The target was the bacterial thioredoxin TrxA, a small protein that reduces disulfide bonds through a pair of active-site cysteines. The binding site covered the loop leading into that active site and neighbouring loops, with a few helix and strand residues alongside.

Target sequence: MVDYWAEWCGPCKMIAPVLDEVARDYQGKLKVCKLNIDENQDTPPKYGVRGIPTLMLFKDGNVEATKVGALSKSQLAAFLDANI

Starting binder, a 125-residue nanobody: DVQLVESGGGSVQAGGSLRLSCAASGKIDSSTGYGWFRQAPGKEREGVAAGLWGVGGAYYADSVKGRFTVSLDNAENTVYLQMNSLKPEDTALYYCAAVLYTPGVYLEPEEYNYWGQGTQVTVSS

This is the structural model for those sequences.
């Protein structure tokens, strides 16, 4: 799962602890990666990213699901359980 | 409530520059999102640039990246859109939007609750 974020994005930073918890809880099932949109400007448009924070689930190199906006841990867990 | 007033639109030849302004009144803080949008005739409204009030940095649509730049005047509660290297394809009614119900920065018009009246930008070849 890729987290699209920027240093200036307060809401993106608010979900960082939630992502850290999920990365531990889903160890072996899910890899959580972060993409800084200021350092990687070509990738977000390529995958149709239209805002931050955005969470994008990849399976076998393909986009499986996308969630826009900050989520609670329970919402994120529900999203992952539905798509893994 | 938030009120938004756009200005700075006009006619310019291709390769020219314009700077749009969006002055906000009401309660604005760094958790409030803003967006620049545009709508060409016969097309749907599309996101151009978005950020947070009072915070440097913005997310740009790919079609304007490198040509358009957002800047801020926090003392005046104003965001600017500097448009350089203008093309006829940039011809549109440009809107400023503010206040997201979901925290974040978005180029989706459905996420915005407050809109200005629009300012026309016309680029001739």
């Amino acid at each position: 799962m890729v987290d699209y974020w920027a240093e200036w994005c307060g809401p993106c930073k608010m979900i960082a602890p939630v992502l850290d918890e999920v990365a531990r809880d889903y160890q072996g099932k899910l890899k959580v990666c972060k993409l800084n949109i200021d350092e990687n400007q070509d990738t977000p448009p390529k995958y149709g990213v239209r805002g931050i924070p955005t969470l994008m689930l990849f399976k076998d190199g393909n986009v499986e699901a996308t969630k826009v906006g900050a989520l609670s841990k329970s919402q994120l867990a529900a999203f992952l359980d539905a798509n893994i | 409530d938030v009120q938004l007033v756009e200005s700075g639109g006009g006619s310019v030849q291709a390769g020219g520059s314009l700077r749009l302004s969006c002055a906000a009144s009401g309660k604005i803080d760094s958790s409030t999102g803003y967006g620049w949008f545009r709508q060409a005739p016969g097309k749907e409204r599309e996101g151009v640039a978005a950020g947070l009030w009072g915070v440097g940095g913005a997310y740009y649509a790919d079609s304007v990246k490198g040509r358009f730049t957002v800047s801020l005047d926090n003392a005046e509660n104003t965001v600017y859109l500097q448009m350089n290297s203008l093309k006829p394809e940039d011809t549109a009614l440009y809107y400023c939007a503010a206040v997201l119900y979901t925290p974040g920065v978005y180029l989706e018009p459905e996420e915005y609750n407050y809109w200005g009246q629009g300012t026309q930008v016309t680029v001739s070849s």

Numbering is sequential along each chain and follows no antibody scheme. Every structure and binding effect described here was computed, not measured. Each step mutated the baseline, meaning the best design up to that point.

## Step 1: Thr102Leu/Tyr106Ser

Both mutations fell in the binder's CDR3, where Thr102 had no steady target contact and Tyr106 rested against target Val68. Compared with the baseline, predicted binding was about equivalent, and the pair was not kept.

Leu102 found no lasting partner, Ser106 only grazed target Arg50 and Gly51, and binder Pro103 gained contact with target Ala70. The aromatic ring seemed dispensable at this stage, although the new contact may have masked a loss.

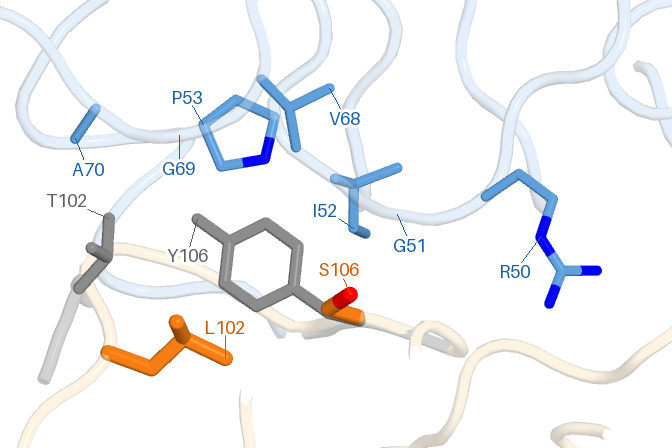
Tyr106Ser and Thr102Leu, with old side chains in gray, new ones in orange, and target residues including Arg50, Gly51, Val68 and Ala70 in blue. The close-ups each come from a single predicted structure, whose polar contacts are dashed; the discussion ignores those that don't recur across predictions.

## Step 2: Val55Pro/Leu107Val

Val55 in CDR2 lay against target Trp8, while Leu107 in CDR3 held target Arg50 through packing and backbone hydrogen bonds. The pair appeared to hurt predicted binding badly and was dropped.

The variant could not be placed reliably on the target. Proline restricts the backbone and valine branches close to it, so either might have distorted a contact loop.

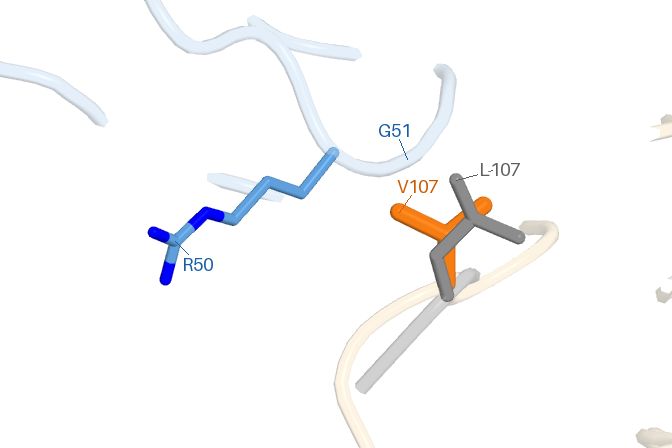
Leu107Val beside target Arg50 and Gly51.

## Step 3: Pro103Val/Glu108Gln

In CDR3, Pro103 touched target Pro11, and Glu108 lay against target Arg50 and formed a salt bridge with it. Next to the baseline, the variant was predicted to bind about equally well, so it was not adopted.

Val103 met target Gly69 and made a backbone hydrogen bond with target Ala70. Gln108 still touched Arg50 but lost the charge pairing. A gain may have cancelled a loss, or both effects may have been small.

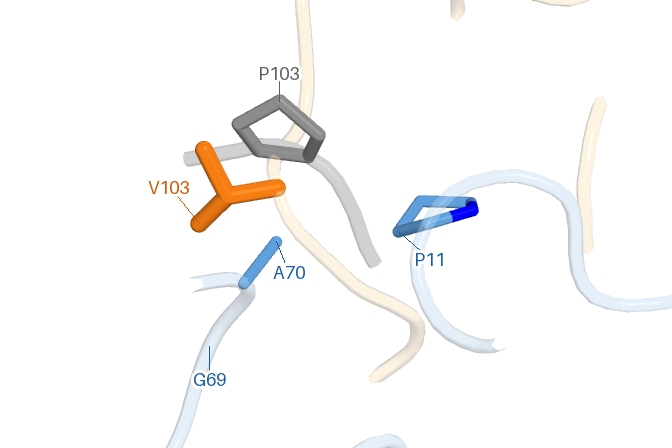
Pro103Val with target Pro11, Gly69 and Ala70.

## Step 4: Gly51Lys/Tyr59His

The binder's Gly51, in CDR2, only brushed target Trp8. Its Tyr59 nestled against target Ile37, Pro44, Arg50 and Gly51 and hydrogen-bonded to the backbone of target Val49. The modelled effect was to weaken binding greatly, and the baseline stood.

No dependable pose emerged. Lysine may have found too little room, or the smaller, more polar histidine may have covered the patch poorly; the pair could not separate these explanations.

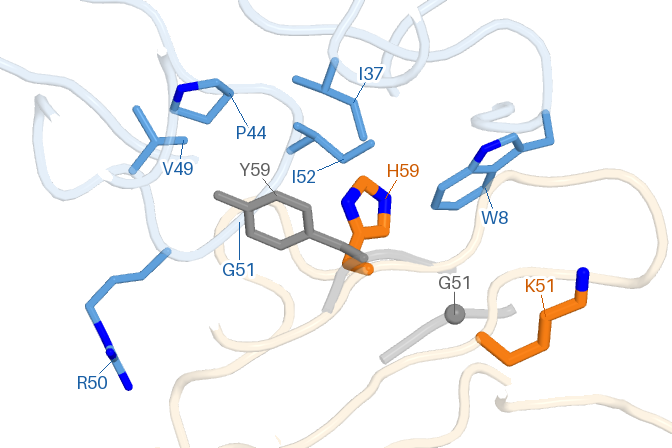
Tyr59His and Gly51Lys laid onto the earlier design's pose, near target Trp8, Ile37, Pro44 and Val49.

## Step 5: Tyr59Ala

This mutation removed the binder ring that covered target Ile37 and Pro44, along with its hydroxyl. The computed verdict was destabilizing for binding, and tyrosine stayed.

The binding geometry became uncertain. A lone methyl group probably could not span the largely nonpolar patch beneath the ring.

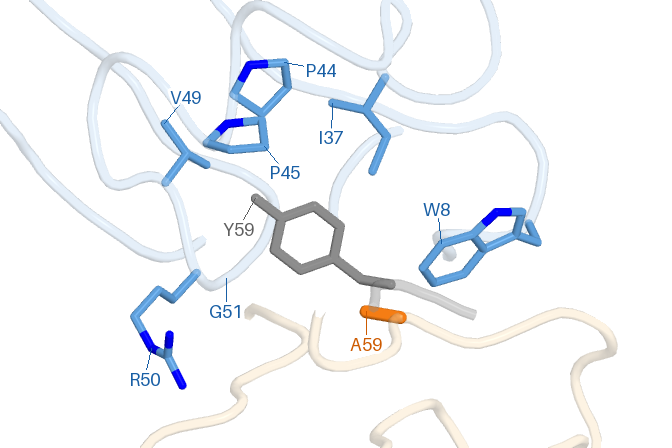
Tyr59Ala with target residues including Ile37, Pro44 and Val49.

## Step 6: Tyr59Asp

Here a short, charged side chain replaced the same tyrosine, which also lay along target Arg50. As a result, predicted affinity decreased sharply, and the mutation was discarded.

There was no trustworthy pose to inspect. Despite the nearby arginine, a carboxylate would likely have paid heavily for shedding water beside target Ile37 and Pro44.

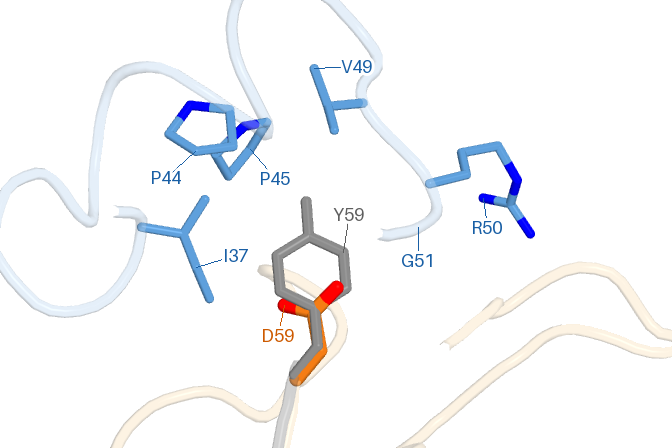
Tyr59Asp superimposed on the earlier design's pose, with target Ile37, Pro44 and Arg50.

## Step 7: Val55Phe/Leu107Glu

This pair enlarged binder Val55, next to target Trp8, and put an acid in place of binder Leu107, next to target Arg50. Against the baseline, predicted binding was far weaker, and neither mutation was retained.

The complex could not be modelled with confidence, leaving no evidence of aromatic stacking or a new salt bridge. Crowding by phenylalanine and loss of leucine's nonpolar surface were both plausible causes.

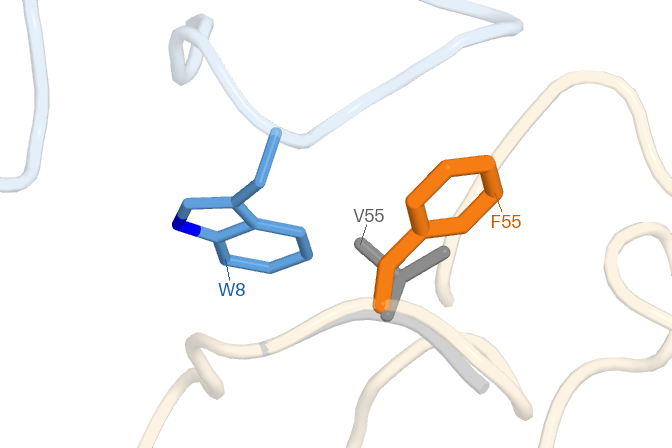
Val55Phe laid onto the earlier design's pose beside target Trp8.

## Step 8: Gly57Ile

Gly57 in CDR2 made only glancing contact with target Trp8. Isoleucine there appeared to hurt modelled binding, so glycine remained.

The variant had no well-defined placement. The loop may have needed glycine's backbone freedom, or simply lacked space for a branched side chain.

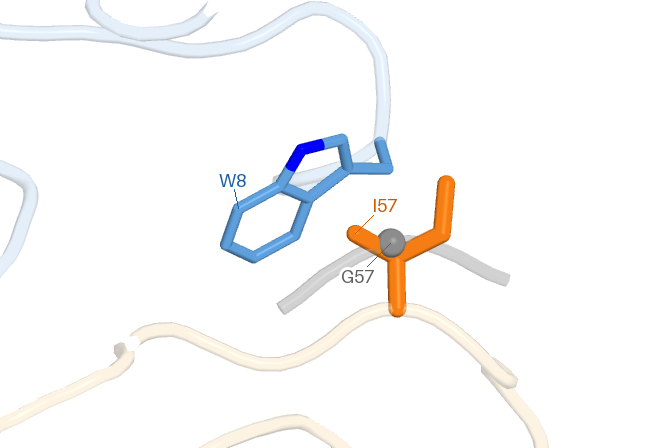
Gly57Ile next to target Trp8.

## Step 9: Tyr59Met

Methionine replaced the binder tyrosine that covered the patch around target Ile37 and bonded to target Val49. The variant was predicted to bind about as well as the baseline, which stayed in place.

Met59 kept contact with target Ile37, Arg50 and Gly51 but gave up Pro44 and the hydrogen bond. Set beside alanine and aspartate, this suggested that nonpolar bulk mattered more than the hydroxyl or aromaticity.

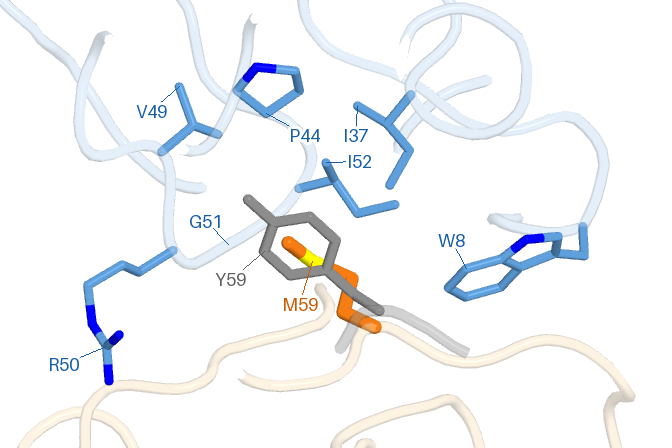
Tyr59Met with target residues including Ile37, Arg50 and Gly51.

## Step 10: Pro103Leu

This time Pro103, the CDR3 residue touching target Pro11, was changed alone. The predicted effect was to strengthen binding, and the variant became the baseline.

Leu103 settled against target Gly69 and Ala70 and formed a backbone hydrogen bond with Ala70. Unlike proline, leucine has a backbone NH and allows more conformations, which probably enabled that pairing. Valine had made the same bond in step 3 without a net gain, perhaps because it packed less well or because Glu108Gln offset it.

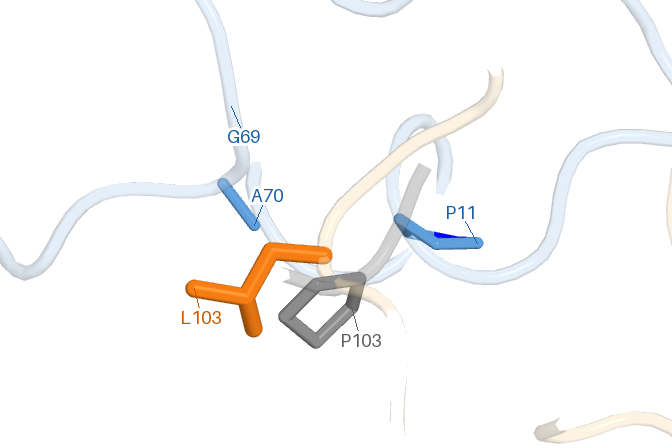
Pro103Leu with target Pro11, Gly69 and Ala70.

## Step 11: Tyr59Gly

In the new baseline, binder Tyr59 touched target Ile37, Pro44, Val49, Arg50 and Gly51 and retained its hydrogen bond. Glycine was computed to be strongly destabilizing for binding and was rejected.

No credible pose remained. Removing the side chain presumably left the patch uncovered, as with alanine, and may also have loosened the binder's backbone.

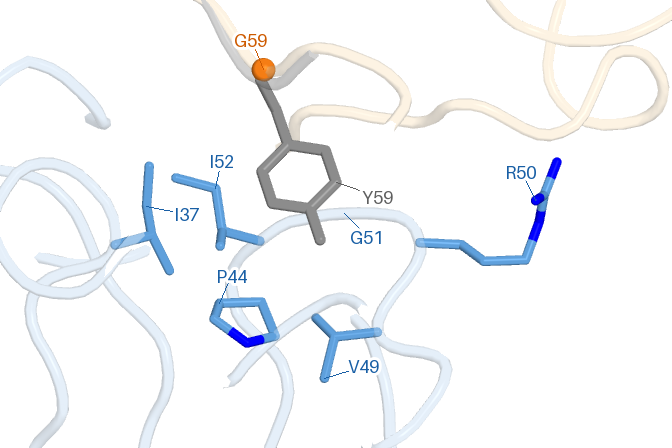
Tyr59Gly placed on the earlier design's pose, with target Ile37, Pro44, Val49 and Arg50.

## Step 12: Leu52Phe/Val99Glu

Leu52 in CDR2 touched target Cys9, whereas Val99 in CDR3 had no persistent target contact. With both mutated, predicted affinity increased, and both were carried forward.

Phe52 spread across target Trp8, Cys9 and Pro11, while Glu99 still lacked a steady partner. An aromatic face suits tryptophan and proline rings, making Phe52 a plausible source of the gain, but neither mutation was tested alone.

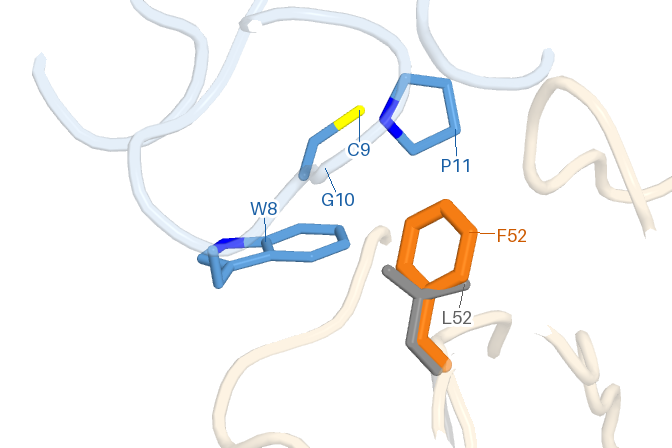
Leu52Phe beside target Trp8, Cys9, Gly10 and Pro11.

## Step 13: Ala50Val/Leu100Lys

Ala50 in CDR2 scarcely reached target Trp8, and Leu100 in CDR3 made no steady contact. Next to the baseline, this variant was predicted to bind better, and it took over.

Val50 remained marginal and Lys100 found no regular partner. Elsewhere, binder Leu103 lost its packing with target Gly69, as did binder Glu108 with target Arg50. The contacts did not explain the improvement.

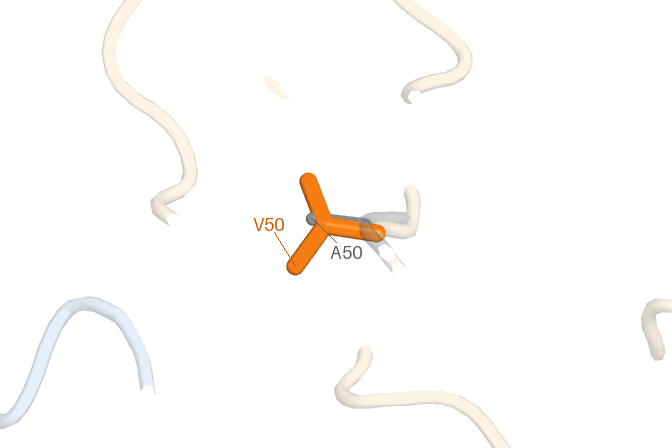
Ala50Val, with no target residue close enough to be drawn.

## Step 14: Tyr34Trp/Asn113Asp

Neither Tyr34 in CDR1 nor Asn113 in CDR3 consistently touched the target. The mutations left predicted binding essentially as it was and were not kept.

Trp34 and Asp113 were similarly disengaged, so the added bulk and charge probably had little to act on.

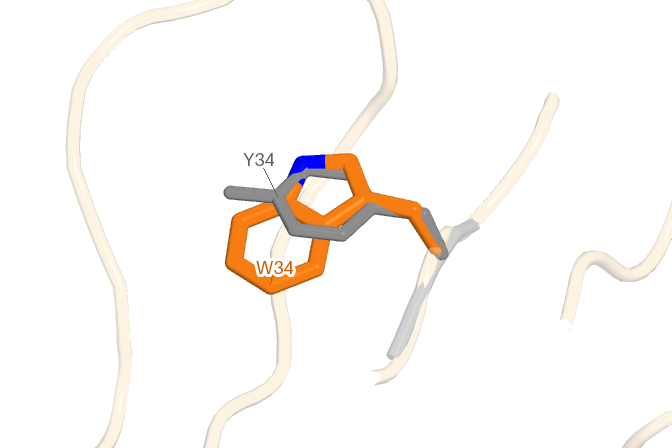
Tyr34Trp, with no target residue within drawing range.

## Step 15: Tyr34Trp

Binder Tyr34, which lacked a steady target contact, was then mutated by itself. The computed verdict was roughly neutral for binding, and the baseline was unchanged.

The larger ring again gained no lasting contact. This made it unlikely that step 14 had concealed two large, opposing effects.

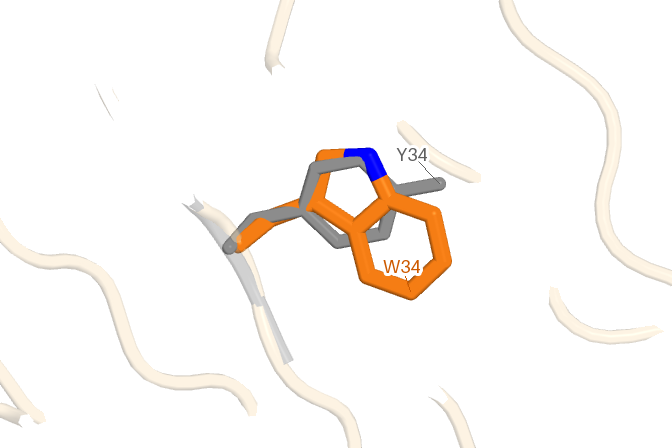
Tyr34Trp alone, with no target residue near enough to show.

## Step 16: Val55Leu/Leu107Gln

Binder Val55 still rested on target Trp8, and binder Leu107 still packed and hydrogen-bonded with target Arg50. As a result of the two mutations, predicted affinity fell steeply, and they were dropped.

Leu55 and Gln107 preserved those contacts, and binder Glu108 even regained its packing with Arg50, so the contacts did not account for the fall. A poorer fit at position 55 or added polarity at 107 may have been responsible.

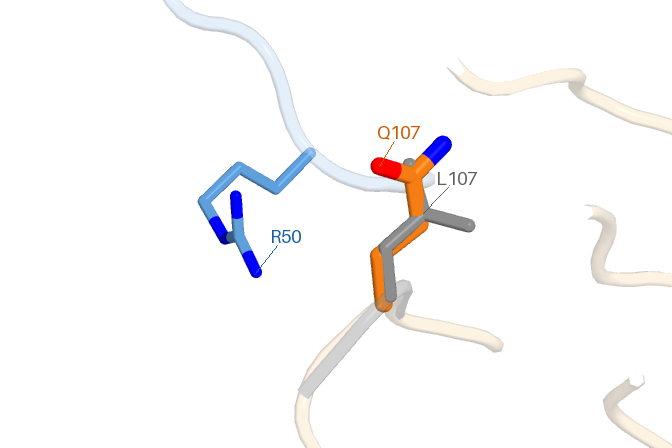
Leu107Gln beside target Arg50.

## The resulting design

The best design came from step 13 and carried Ala50Val/Leu52Phe/Val99Glu/Leu100Lys/Pro103Leu. It was predicted to bind far better than the starting nanobody, with a confidently modelled interface.

Final sequence: DVQLVESGGGSVQAGGSLRLSCAASGKIDSSTGYGWFRQAPGKEREGVAVGFWGVGGAYYADSVKGRFTVSLDNAENTVYLQMNSLKPEDTALYYCAAEKYTLGVYLEPEEYNYWGQGTQVTVSS

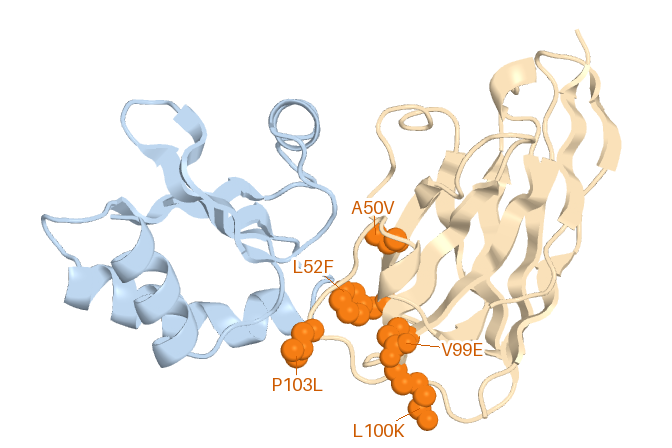
The whole final complex, with the target in pale blue, the binder in pale orange and side chains that differ from the start as orange spheres.

## What the predictions favored

The predictions favored nonpolar cover on two target patches. Around Trp8, Cys9 and Pro11, the binder supplied aromatic Phe52, with compact Val55 and Val105 against the tryptophan. Around target Ile37, binder position 59 needed a large, mostly nonpolar side chain: tyrosine or methionine served, while alanine, glycine and aspartate did not.

They also favored a CDR3 that paired backbone to backbone with the target, joining binder Leu103, Val105 and Leu107 to target Ala70, Ile52 and Arg50, respectively. Leucine was preferred to proline at 103. Binder Tyr106 ended up hydrogen-bonded to the backbones of target Pro53 and Gly69, and Glu108 kept its salt bridge, though both had been replaced in earlier pairs without net cost. Framework Asp62 and Lys65, which contacted target Pro45 and Gln41, went untested. Val50, Glu99 and Lys100 came with improved designs, but their individual contributions, like that of Phe52, remained unresolved.

The changes to avoid, by these predictions, were shrinking or acidifying binder position 59, adding bulk at Gly57, combining Gly51Lys with Tyr59His, and replacing Val55 and Leu107 together, which was very costly in every combination tried.